The surface this binder covers is mixed: a strand edge lined with acids, a helix that offers both charge and grease, and a nearby strand with oily side chains and an arginine. It belongs to a glutaredoxin family protein from Chloroflexota, and the binder is a nanobody, a single antibody domain that reaches out with three loops. Everything below, structures and binding outcomes alike, is estimated by computer from predicted interfaces; nothing has been measured.

Target sequence: MTDADGVVEVTLYERAGCHLCEAAAARLEALAVTLPMRLERVDIESDEDLHRRFLVEIPVVAVGGMVVTREPVDLEAVRAAVLAARG

Starting nanobody: QVQLAETGGGLVQPGGARTLSCAASESIFSFASMGWYRQAPGKPRELVAEILPTGRTYYGDSLKGRFTISRDNAANTVNLQMNNLAPEDTALYYCNALRLTRRTAADYWGQGTQVTVSS

Folding the sequences together gives this model.
Amino acid sequence: MTDADGVVEVTLYERAGCHLCEAAAARLEALAVTLPMRLERVDIESDEDLHRRFLVEIPVVAVGGMVVTREPVDLEAVRAAVLAARG
Amino acid sequence: QVQLAETGGGLVQPGGARTLSCAASESIFSFASMGWYRQAPGKPRELVAEILPTGRTYYGDSLKGRFTISRDNAANTVNLQMNNLAPEDTALYYCNALRLTRRTAADYWGQGTQVTVSS
């Protein structure tokens, strides 16, 4: 989903204490320096359905409601999805 | 309404092959992550394979490269090619579609199709 100025929302599904999630977040923040994207971090424990679905699969990265990668996180897949969402 | 219909199950001899197919309603197919899960008696349901709308795939750790997931966007189907089947692959195989809306997730499941590998 893009906002009014074309910035693409990228969602990282994570939980506290997940070292792979922390590494993914750092890589995604670095990617955001060079792309028109904004990282939203969603704790899967905030919702029972997210927790059930993703507990053993995190980190999971979505763009526009579509999962685009998970561990090992493929930053090129995220880049491609961000660019595709802009048109 | 999301509807998932699995086909392709049945009895298979060890070493055999089988293709499972899942037909999905058009209303969710283009943006859902689709996948196959399996559940053997007395065991938890486990991921077999997942395919993203972009075509990227993920596989469960125990499959040893024997299974291949693919999607046919024109037919709104997801297929699981299973090769070199063994008795430990005996399970009820479920098609799954995952719909995300930012802070919520909904899983849709088919009825399941039984694959039985004779010992």
């Amino acid at each position: 989903m893009t906002d009014a100025d074309g910035v693409v929302e990228v969602t990282l599904y994570e939980r506290a204490g997940c070292h792979l999630c922390e590494a993914a977040a750092a890589r995604l923040e670095a990617l955001a320096v060079t792309l028109p994207m904004r990282l939203e971090r969603v704790d899967i424990e905030s919702d029972e359905d997210l927790h059930r679905r993703f507990l053993v699969e995190i980190p999971v990265v979505a763009v526009g409601g579509m999962v685009v990668t998970r561990e090992p996180v493929d930053l090129e897949a995220v880049r491609a999805a961000v660019l595709a969402a802009r048109g | 309404q999301v509807q998932l219909a699995e086909t392709g199950g049945g009895l298979v001899q060890p070493g055999g092959a089988r293709t499972l197919s899942c037909a999905a309603s058009e209303s969710i197919f283009s943006f859902a992550s689709m996948g196959w899960y399996r559940q053997a008696p007395g065991k938890p349901r486990e991921l077999v394979a997942e395919i993203l709308p972009t075509g990227r795939t993920y596989y469960g750790d125990s499959l040893k490269g024997r299974f291949t997931i693919s999607r046919d966007n024109a037919a709104n189907t997801v297929n699981l090619q299973m090769n070199n089947l063994a008795p430990e692959d005996t399970a009820l195989y479920y098609c799954n579609a995952l719909r995300l809306t930012r802070r919520t997730a909904a899983d849709y499941w088919g009825q399941g199709t039984q694959v039985t590998v004779s010992s």

Residues are numbered sequentially along each chain. On the target, Glu9, Tyr13, Glu40 and Val42 lie on strands, as do Met66, Val67, Val68 and Arg70. Asp49, Leu50, Arg53, Phe54 and Glu57 lie on helices, and Asp47 and Gly65 sit in loops. In each round, two substitutions go into the baseline together.

## Round 1: positions 50 and 105

Problem: The starting nanobody has no dependable predicted placement on the target, so no contacts can be assigned to its residues. The substitutions are Glu50 to Asp in the second loop and Ala105 to His in the third. Does either a shorter acid or a larger, polar ring change the picture?

Solution: Computed binding stays about level, and the baseline is unchanged. The placement remains unreliable, so the model offers no contacts to explain the result.

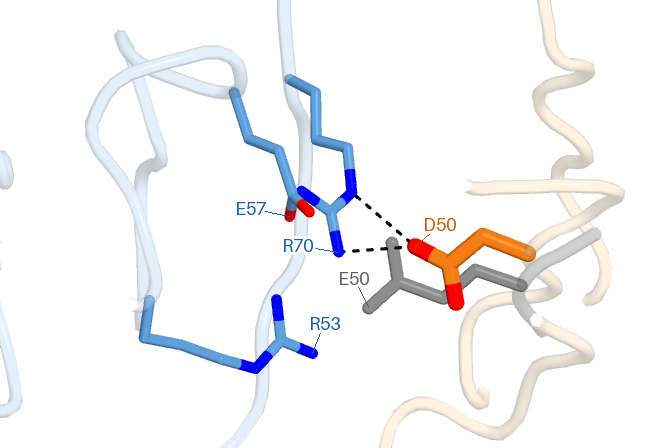
Close-up of Glu50 to Asp, with the old side chain gray, the new one orange, and target residues Arg53, Glu57 and Arg70 blue. The close-ups each come from a single predicted structure, whose polar contacts are dashed; the description keeps to bonds found in a majority of the models.

## Round 2: positions 102 and 106

Problem: Both substitutions fall in the third loop: Arg102 to Lys, which keeps the positive charge, and Ala106 to Tyr, which adds a large ring. The old residues still have no contacts that can be trusted. What might these two do?

Solution: The pair comes out ahead in the prediction and becomes the new baseline. The model now settles on a placement in which Lys102 forms salt bridges with the target's Glu9 and Glu40, packs against Glu40, and hydrogen-bonds to Tyr13 through its own backbone. Tyr106 has no lasting contact. A positive charge suits two acids, but Arg102 had one too, so charge alone probably doesn't explain the gain.

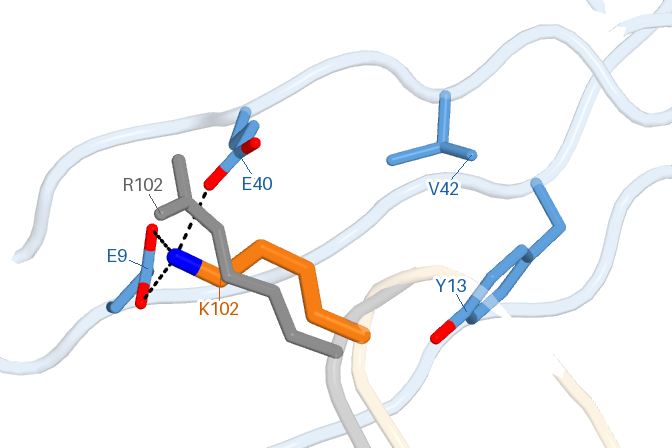
Close-up of Arg102 to Lys, near target residues Glu9, Tyr13, Glu40 and Val42.

## Round 3: positions 58 and 102

Problem: In the second loop, Tyr58 packs on the target's Arg70 and its side chain hydrogen-bonds to that residue's backbone. It changes to Ser. Lys102, with its salt bridges to Glu9 and Glu40, changes to Phe. Can the interface absorb both?

Solution: The modelled interaction gets much weaker, and the baseline stays. No reliable placement survives, so there are no new contacts to read. Phe has no charge to answer the two acids, and Ser is much smaller than Tyr; either loss could contribute.

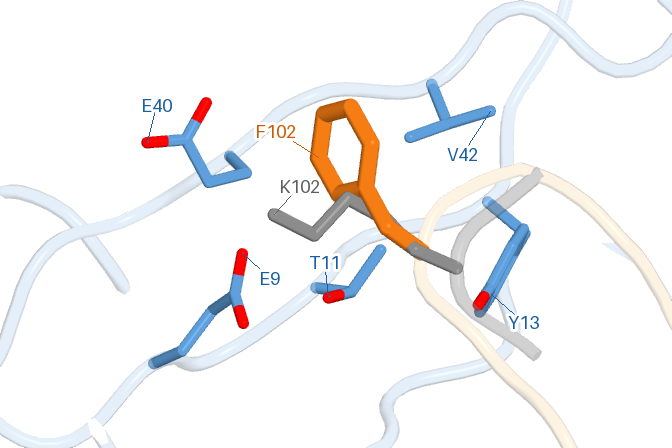
Close-up of Lys102 to Phe, near target residues Glu9, Thr11, Tyr13, Glu40 and Val42.

## Round 4: positions 96 and 105

Problem: Two third-loop residues sit by the target's Arg53: Asn96 grazes it, and Ala105 packs against it. The substitutions are Asn96 to Gly and Ala105 to Lys. How does Arg53 take to its new neighbors?

Solution: This pair falls far behind in the prediction and is not carried forward. The placement becomes unreliable again. Lys105 would bring a positive charge toward an arginine, a likely source of repulsion, though the share due to Gly96 is unknown.

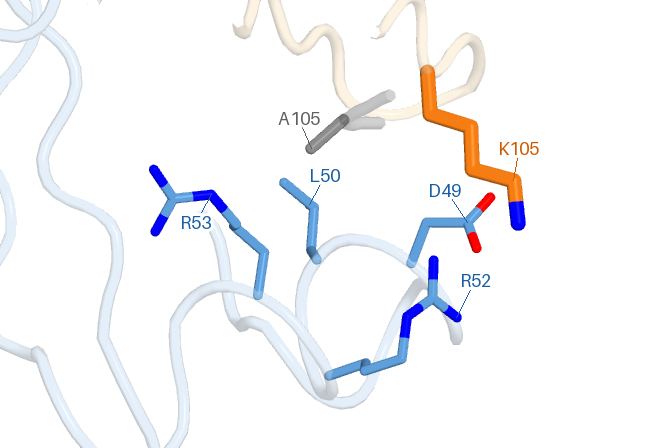
Close-up of Ala105 to Lys, laid onto the earlier design's pose, near target residues Asp49, Leu50, Arg52 and Arg53.

## Round 5: positions 56 and 103

Problem: Arg56, in the second loop, packs on the target's Asp74 and forms a salt bridge with it. Arg103, in the third, has a salt bridge with Glu40. They change to Thr and Tyr, respectively. Is giving up two salt bridges costly?

Solution: Computed binding goes up, and this design becomes the baseline. Tyr103 hydrogen-bonds to Glu40 and packs on Val42, while Thr56 finds no lasting partner. Elsewhere, the binder's Phe31 gains packing on Met66 and Ala105 loses its packing on Arg53. Tyr probably suits position 103 because it is both polar and aromatic, serving an acid and an oily residue at once.

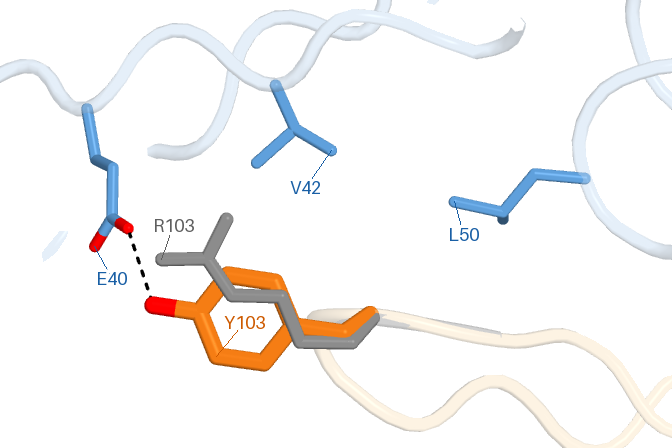
Close-up of Arg103 to Tyr, near target residues Glu40, Val42 and Leu50.

## Round 6: positions 100 and 102

Problem: Leu100, in the third loop, packs on the target's Tyr13, Phe54 and Gly65. It changes to Gln, while Lys102, still paired with Glu9 and Glu40, changes to Tyr. Can polar, uncharged side chains do these jobs?

Solution: The modelled interface deteriorates badly, so the baseline holds. No trustworthy contacts remain. Gln is a poorer match for an oily pocket and Tyr lacks lysine's charge, but the two effects can't be separated.

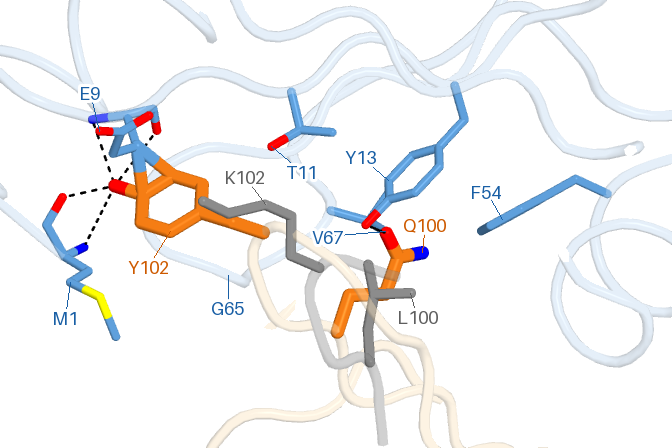
Close-up of Leu100 to Gln and Lys102 to Tyr, near target residues Glu9, Tyr13, Phe54 and Gly65.

## Round 7: positions 103 and 107

Problem: Tyr103 hydrogen-bonds to Glu40 and packs on Val42. Asp107, also in the third loop, forms a salt bridge with Arg53. The substitutions are Tyr103 to Trp and Asp107 to Val. Which matters more here, bulk or charge?

Solution: The substitutions are expected to reduce affinity sharply, and the baseline stays. The placement is lost. Val has no charge to pair with Arg53, which may account for part of the drop; whether Trp is harmful by itself remains open.

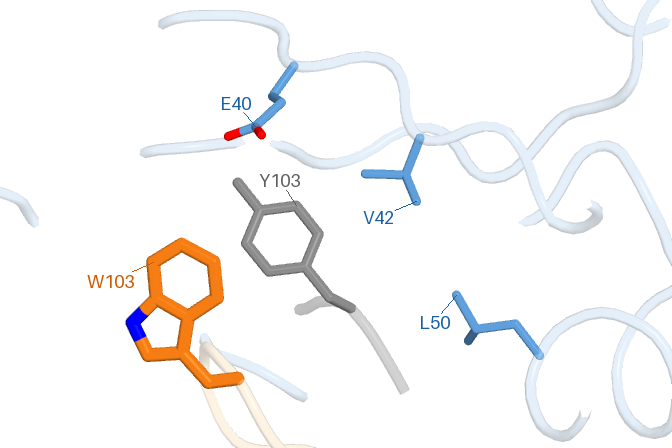
Close-up of Tyr103 to Trp, laid onto the earlier design's pose, near target residues Glu40, Val42 and Leu50.

## Round 8: positions 30 and 103

Problem: Ser30, in the first loop, only brushes Met66. It changes to Asp, and Tyr103, with its contacts to Glu40 and Val42, also changes to Asp. What does added negative charge do on this surface?

Solution: Far behind in the prediction, this pair is dropped. Asp103 keeps only slight contact with Asp47 and Leu50, and Asp30 still just brushes Met66. Phe31 loses its packing on Met66, although the binder's Tyr37 gains a hydrogen bond to Arg53. Asp103 shares its charge with nearby Glu40 and Asp47, so repulsion is a plausible cause.

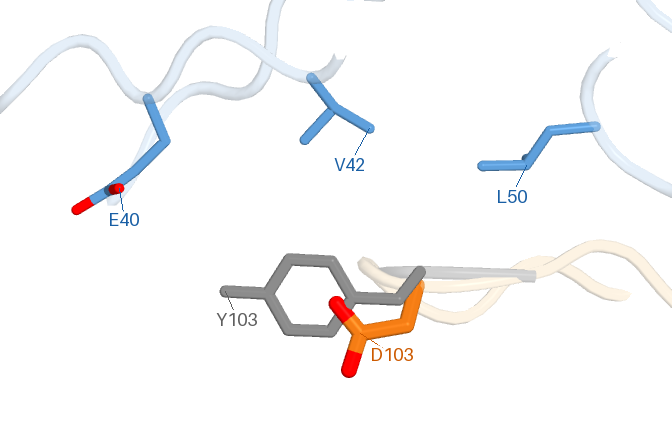
Close-up of Tyr103 to Asp, near target residues Glu40, Val42 and Leu50.

## Round 9: positions 31 and 100

Problem: Phe31, in the first loop, packs on Met66 and changes to Leu. Leu100, packed on Tyr13, Phe54 and Gly65, changes to Trp. All four side chains are oily, so is size important?

Solution: Computed binding goes down by a wide margin, and the baseline remains. No dependable contacts are left. Trp is much larger than Leu and may not fit the space at position 100, though the change at Phe31 could also play a part.

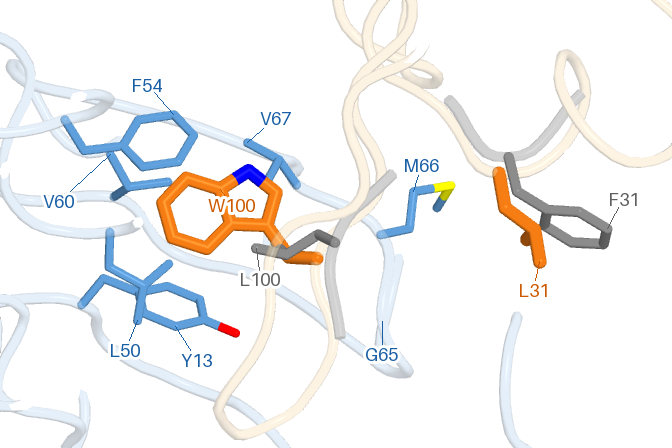
Close-up of Phe31 to Leu and Leu100 to Trp, near target residues Tyr13, Phe54, Gly65 and Met66.

## Round 10: positions 100 and 101

Problem: Leu100 changes to Val, a slightly smaller oily residue. Its neighbor Thr101, whose backbone hydrogen-bonds to Tyr13, changes to Arg. Is this a gentler test of the same region?

Solution: The modelled interaction gets weaker, though without collapsing, and the baseline stays. Val100 still packs on Tyr13, Phe54 and Gly65 and even gains a backbone-to-backbone hydrogen bond with Gly65. Arg101 merely grazes Tyr13, and the earlier backbone bond is gone. That loss may outweigh the gain beside it.

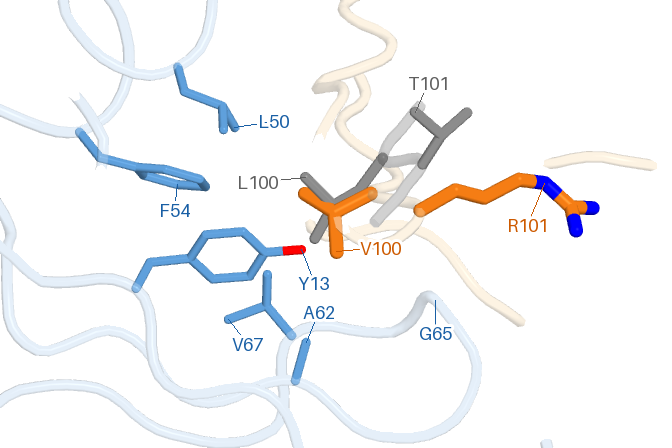
Close-up of Leu100 to Val and Thr101 to Arg, near target residues Tyr13, Phe54 and Gly65.

## Round 11: positions 53 and 96

Problem: Pro53, in the second loop, packs on Met66 and changes to Leu. Asn96, lightly touching Arg53, changes to Glu. Does an acid facing an arginine help?

Solution: The design comes out behind in the prediction, and the baseline is kept. Leu53 still packs on Met66, and Glu96 does form a salt bridge with Arg53, but Phe31 loses its packing on Met66. These contacts don't clearly explain the drop; a new salt bridge is no guarantee of a better prediction.

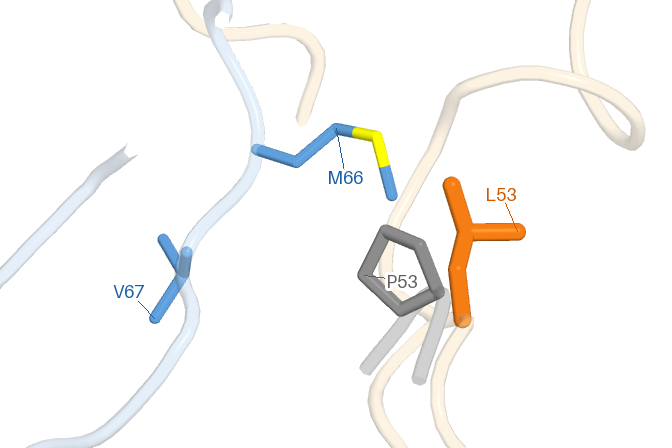
Close-up of Pro53 to Leu, near target residues Met66 and Val67.

## Round 12: positions 29 and 53

Problem: Phe29, in the first loop, has no lasting target contact and changes to Ser. Pro53, packed on Met66, changes to Ala. Both new side chains are smaller. Is less contact with Met66 a weakness?

Solution: The modelled interface improves greatly, and this design becomes the baseline. Ser29 and Ala53 only skim Met66, and Phe31 loses its packing there. In exchange, Ala32 forms a backbone-to-backbone hydrogen bond with Val67, Ser33 hydrogen-bonds to Arg53, and Ala105 packs on Leu50. Less bulk may let the loops settle better, but the two substitutions can't be credited separately.

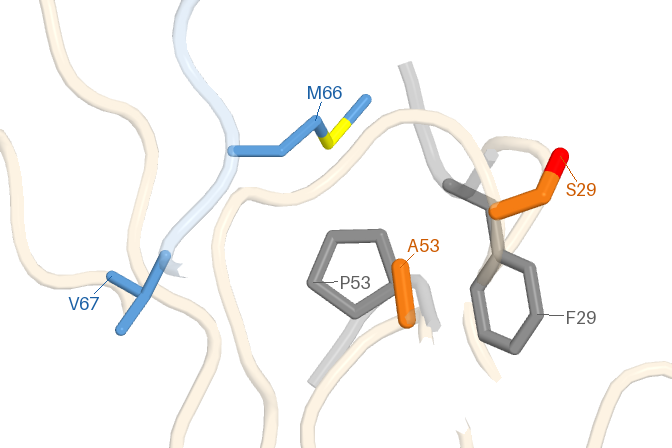
Close-up of Phe29 to Ser and Pro53 to Ala, near target residues Met66 and Val67.

## Round 13: positions 31 and 100

Problem: Phe31, now only grazing Met66, changes to Leu. Leu100, packed on Tyr13 and Phe54, changes to Asp. How does a charge fare among aromatic rings?

Solution: A steep loss of affinity is expected, and the baseline stands. The reliable placement disappears. A charged Asp is a poor substitute for Leu in oily surroundings, which probably contributes.

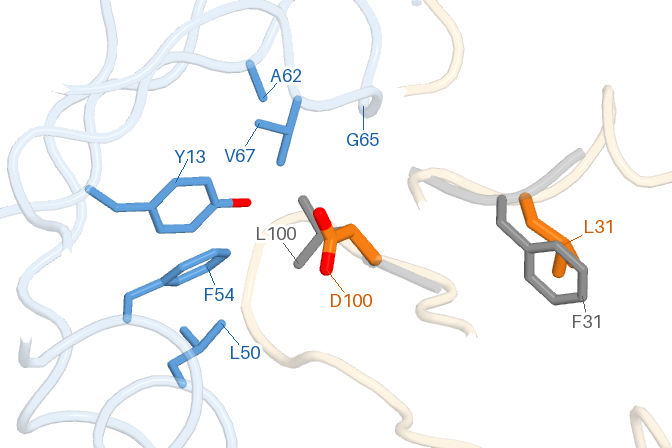
Close-up of Phe31 to Leu and Leu100 to Asp, near target residues Tyr13, Phe54 and Gly65.

## Round 14: positions 31 and 98

Problem: Phe31 changes to Tyr, adding a hydroxyl. Leu98, in the third loop, packs on Arg53 and Phe54 and also changes to Tyr. Could a larger ring reach more of the target?

Solution: It does reach more, yet the modelled interaction gets weaker, and the baseline stays. Tyr98 packs on Arg53, Phe54 and also Val67, while Tyr31 still just skims Met66. Meanwhile Ser33 and Glu50 lose their bonds to Arg53, and Leu52 loses its packing on Val68. The extra bulk at position 98 may disturb these neighbors.

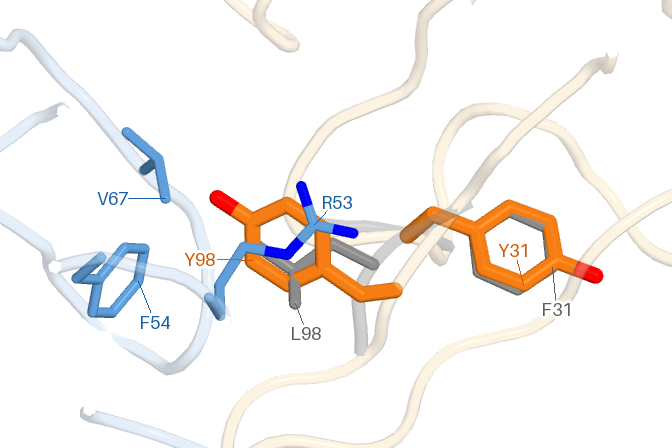
Close-up of Phe31 to Tyr and Leu98 to Tyr, near target residues Arg53, Phe54 and Val67.

## Round 15: positions 50 and 52

Problem: Glu50 now forms salt bridges with Arg53 and Arg70, despite lying close to the like-charged Glu57. It changes to Asp. Leu52, packed on Val67 and Val68, changes to Phe. Will the same charge on a shorter side chain suffice?

Solution: Computed binding goes down, so the baseline is retained. Asp50 loses both salt bridges but remains near Glu57. Phe52 packs more widely, on Val67, Val68, Thr69 and Arg70, while Ala105 loses its packing on Leu50. Asp is probably too short to reach the arginines. In Round 1 the same substitution made no difference, but there no reliable placement existed to disturb.

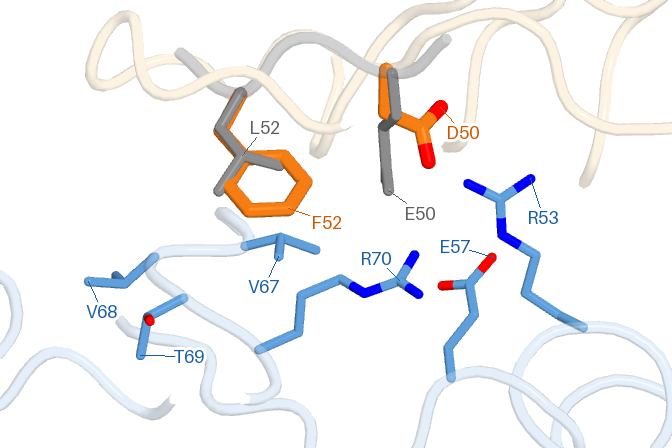
Close-up of Glu50 to Asp and Leu52 to Phe, near target residues Arg53, Glu57, Val67, Val68 and Arg70.

## Round 16: positions 101 and 104

Problem: Thr101 contacts Tyr13 through a backbone hydrogen bond and changes to Asp. Thr104, hydrogen-bonded to Asp47, changes to Ser, which keeps a hydroxyl. Are these small changes harmless?

Solution: The pair falls behind in the prediction, and the baseline stays. Asp101 has no lasting contact, and Ser104 only grazes Asp47 and Leu50. Position 101 has now lost its backbone bond with both a positive and a negative side chain, so the sign of the charge is unlikely to be the whole story.

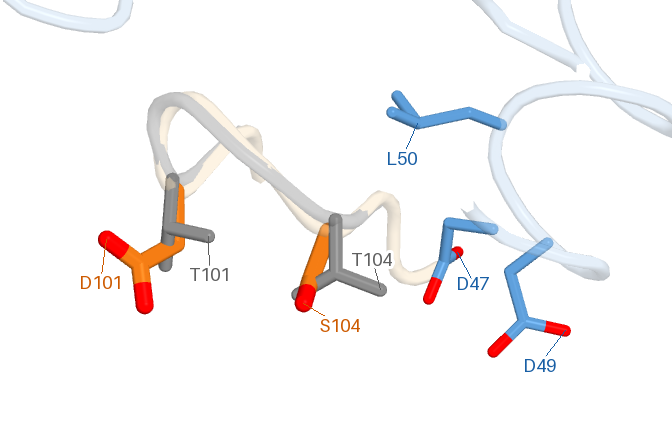
Close-up of Thr101 to Asp and Thr104 to Ser, near target residues Asp47, Asp49 and Leu50.

## Round 17: positions 54 and 107

Problem: Thr54, in the second loop, lightly touches Val68 and changes to Asp. Asp107, in its salt bridge with Arg53, changes to Leu. Can an oily side chain stand in for the acid?

Solution: The modelled interface deteriorates severely, and the substitutions are not kept. The placement is no longer reliable. Leu, like Val in Round 7, can't form a salt bridge with Arg53, a likely part of the problem in both rounds, although each included a second substitution.

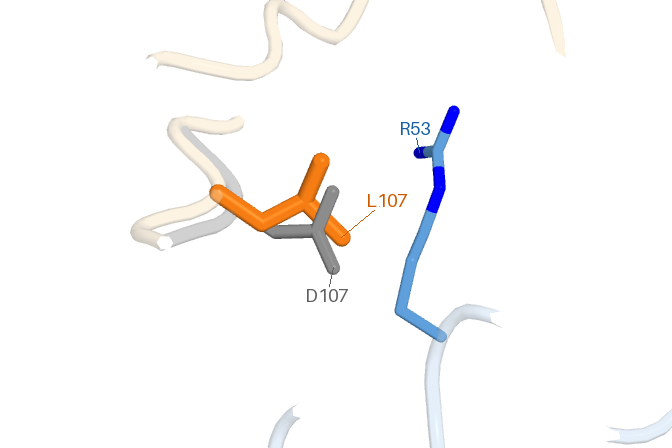
Close-up of Asp107 to Leu, laid onto the earlier design's pose, near target residue Arg53.

## What this target wants from a binder

The overall best is the design from Round 12, predicted to bind far better than the start. It carries Ser29, Ala53, Thr56, Lys102, Tyr103 and Tyr106.

Final nanobody: QVQLAETGGGLVQPGGARTLSCAASESISSFASMGWYRQAPGKPRELVAEILATGTTYYGDSLKGRFTISRDNAANTVNLQMNNLAPEDTALYYCNALRLTKYTAYDYWGQGTQVTVSS

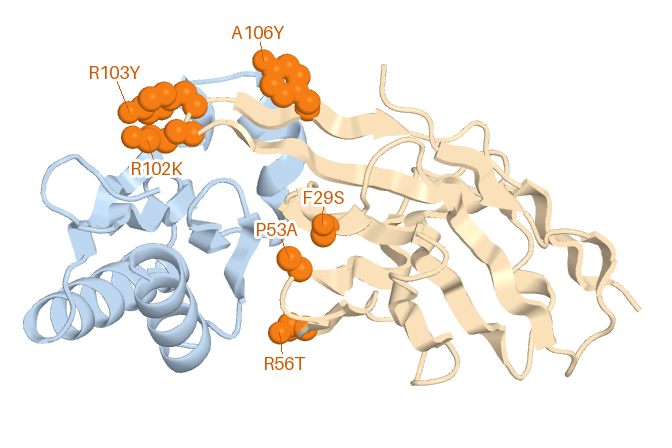
The whole final complex, with the target pale blue, the binder pale orange, and side chains that differ from the start shown as orange spheres.

The predictions favor a third loop that does several jobs. Position 102 favors Lys, facing Glu9 and Glu40; uncharged rings there accompany large losses. Position 103 favors Tyr, which serves both Glu40 and Val42, while an acid looks unsuitable. Position 100 favors Leu against Tyr13 and Phe54: polar, charged or much bulkier replacements go with large losses, and Val with a smaller one. Position 107 favors an acid for Arg53.

Around them, Glu50 appears long enough to reach Arg53 and Arg70, Leu52 and Leu98 supply moderate oily packing, and Tyr58 holds Arg70. Threonines at 101 and 104 are worth keeping, as are small residues at 29 and 53.

The predictions advise against adding positive charge beside Arg53, adding negative charge near Glu40 and Asp47, or pursuing extra contacts for their own sake. Since substitutions always came in pairs, each of these lessons is a lead to test singly, not a settled rule.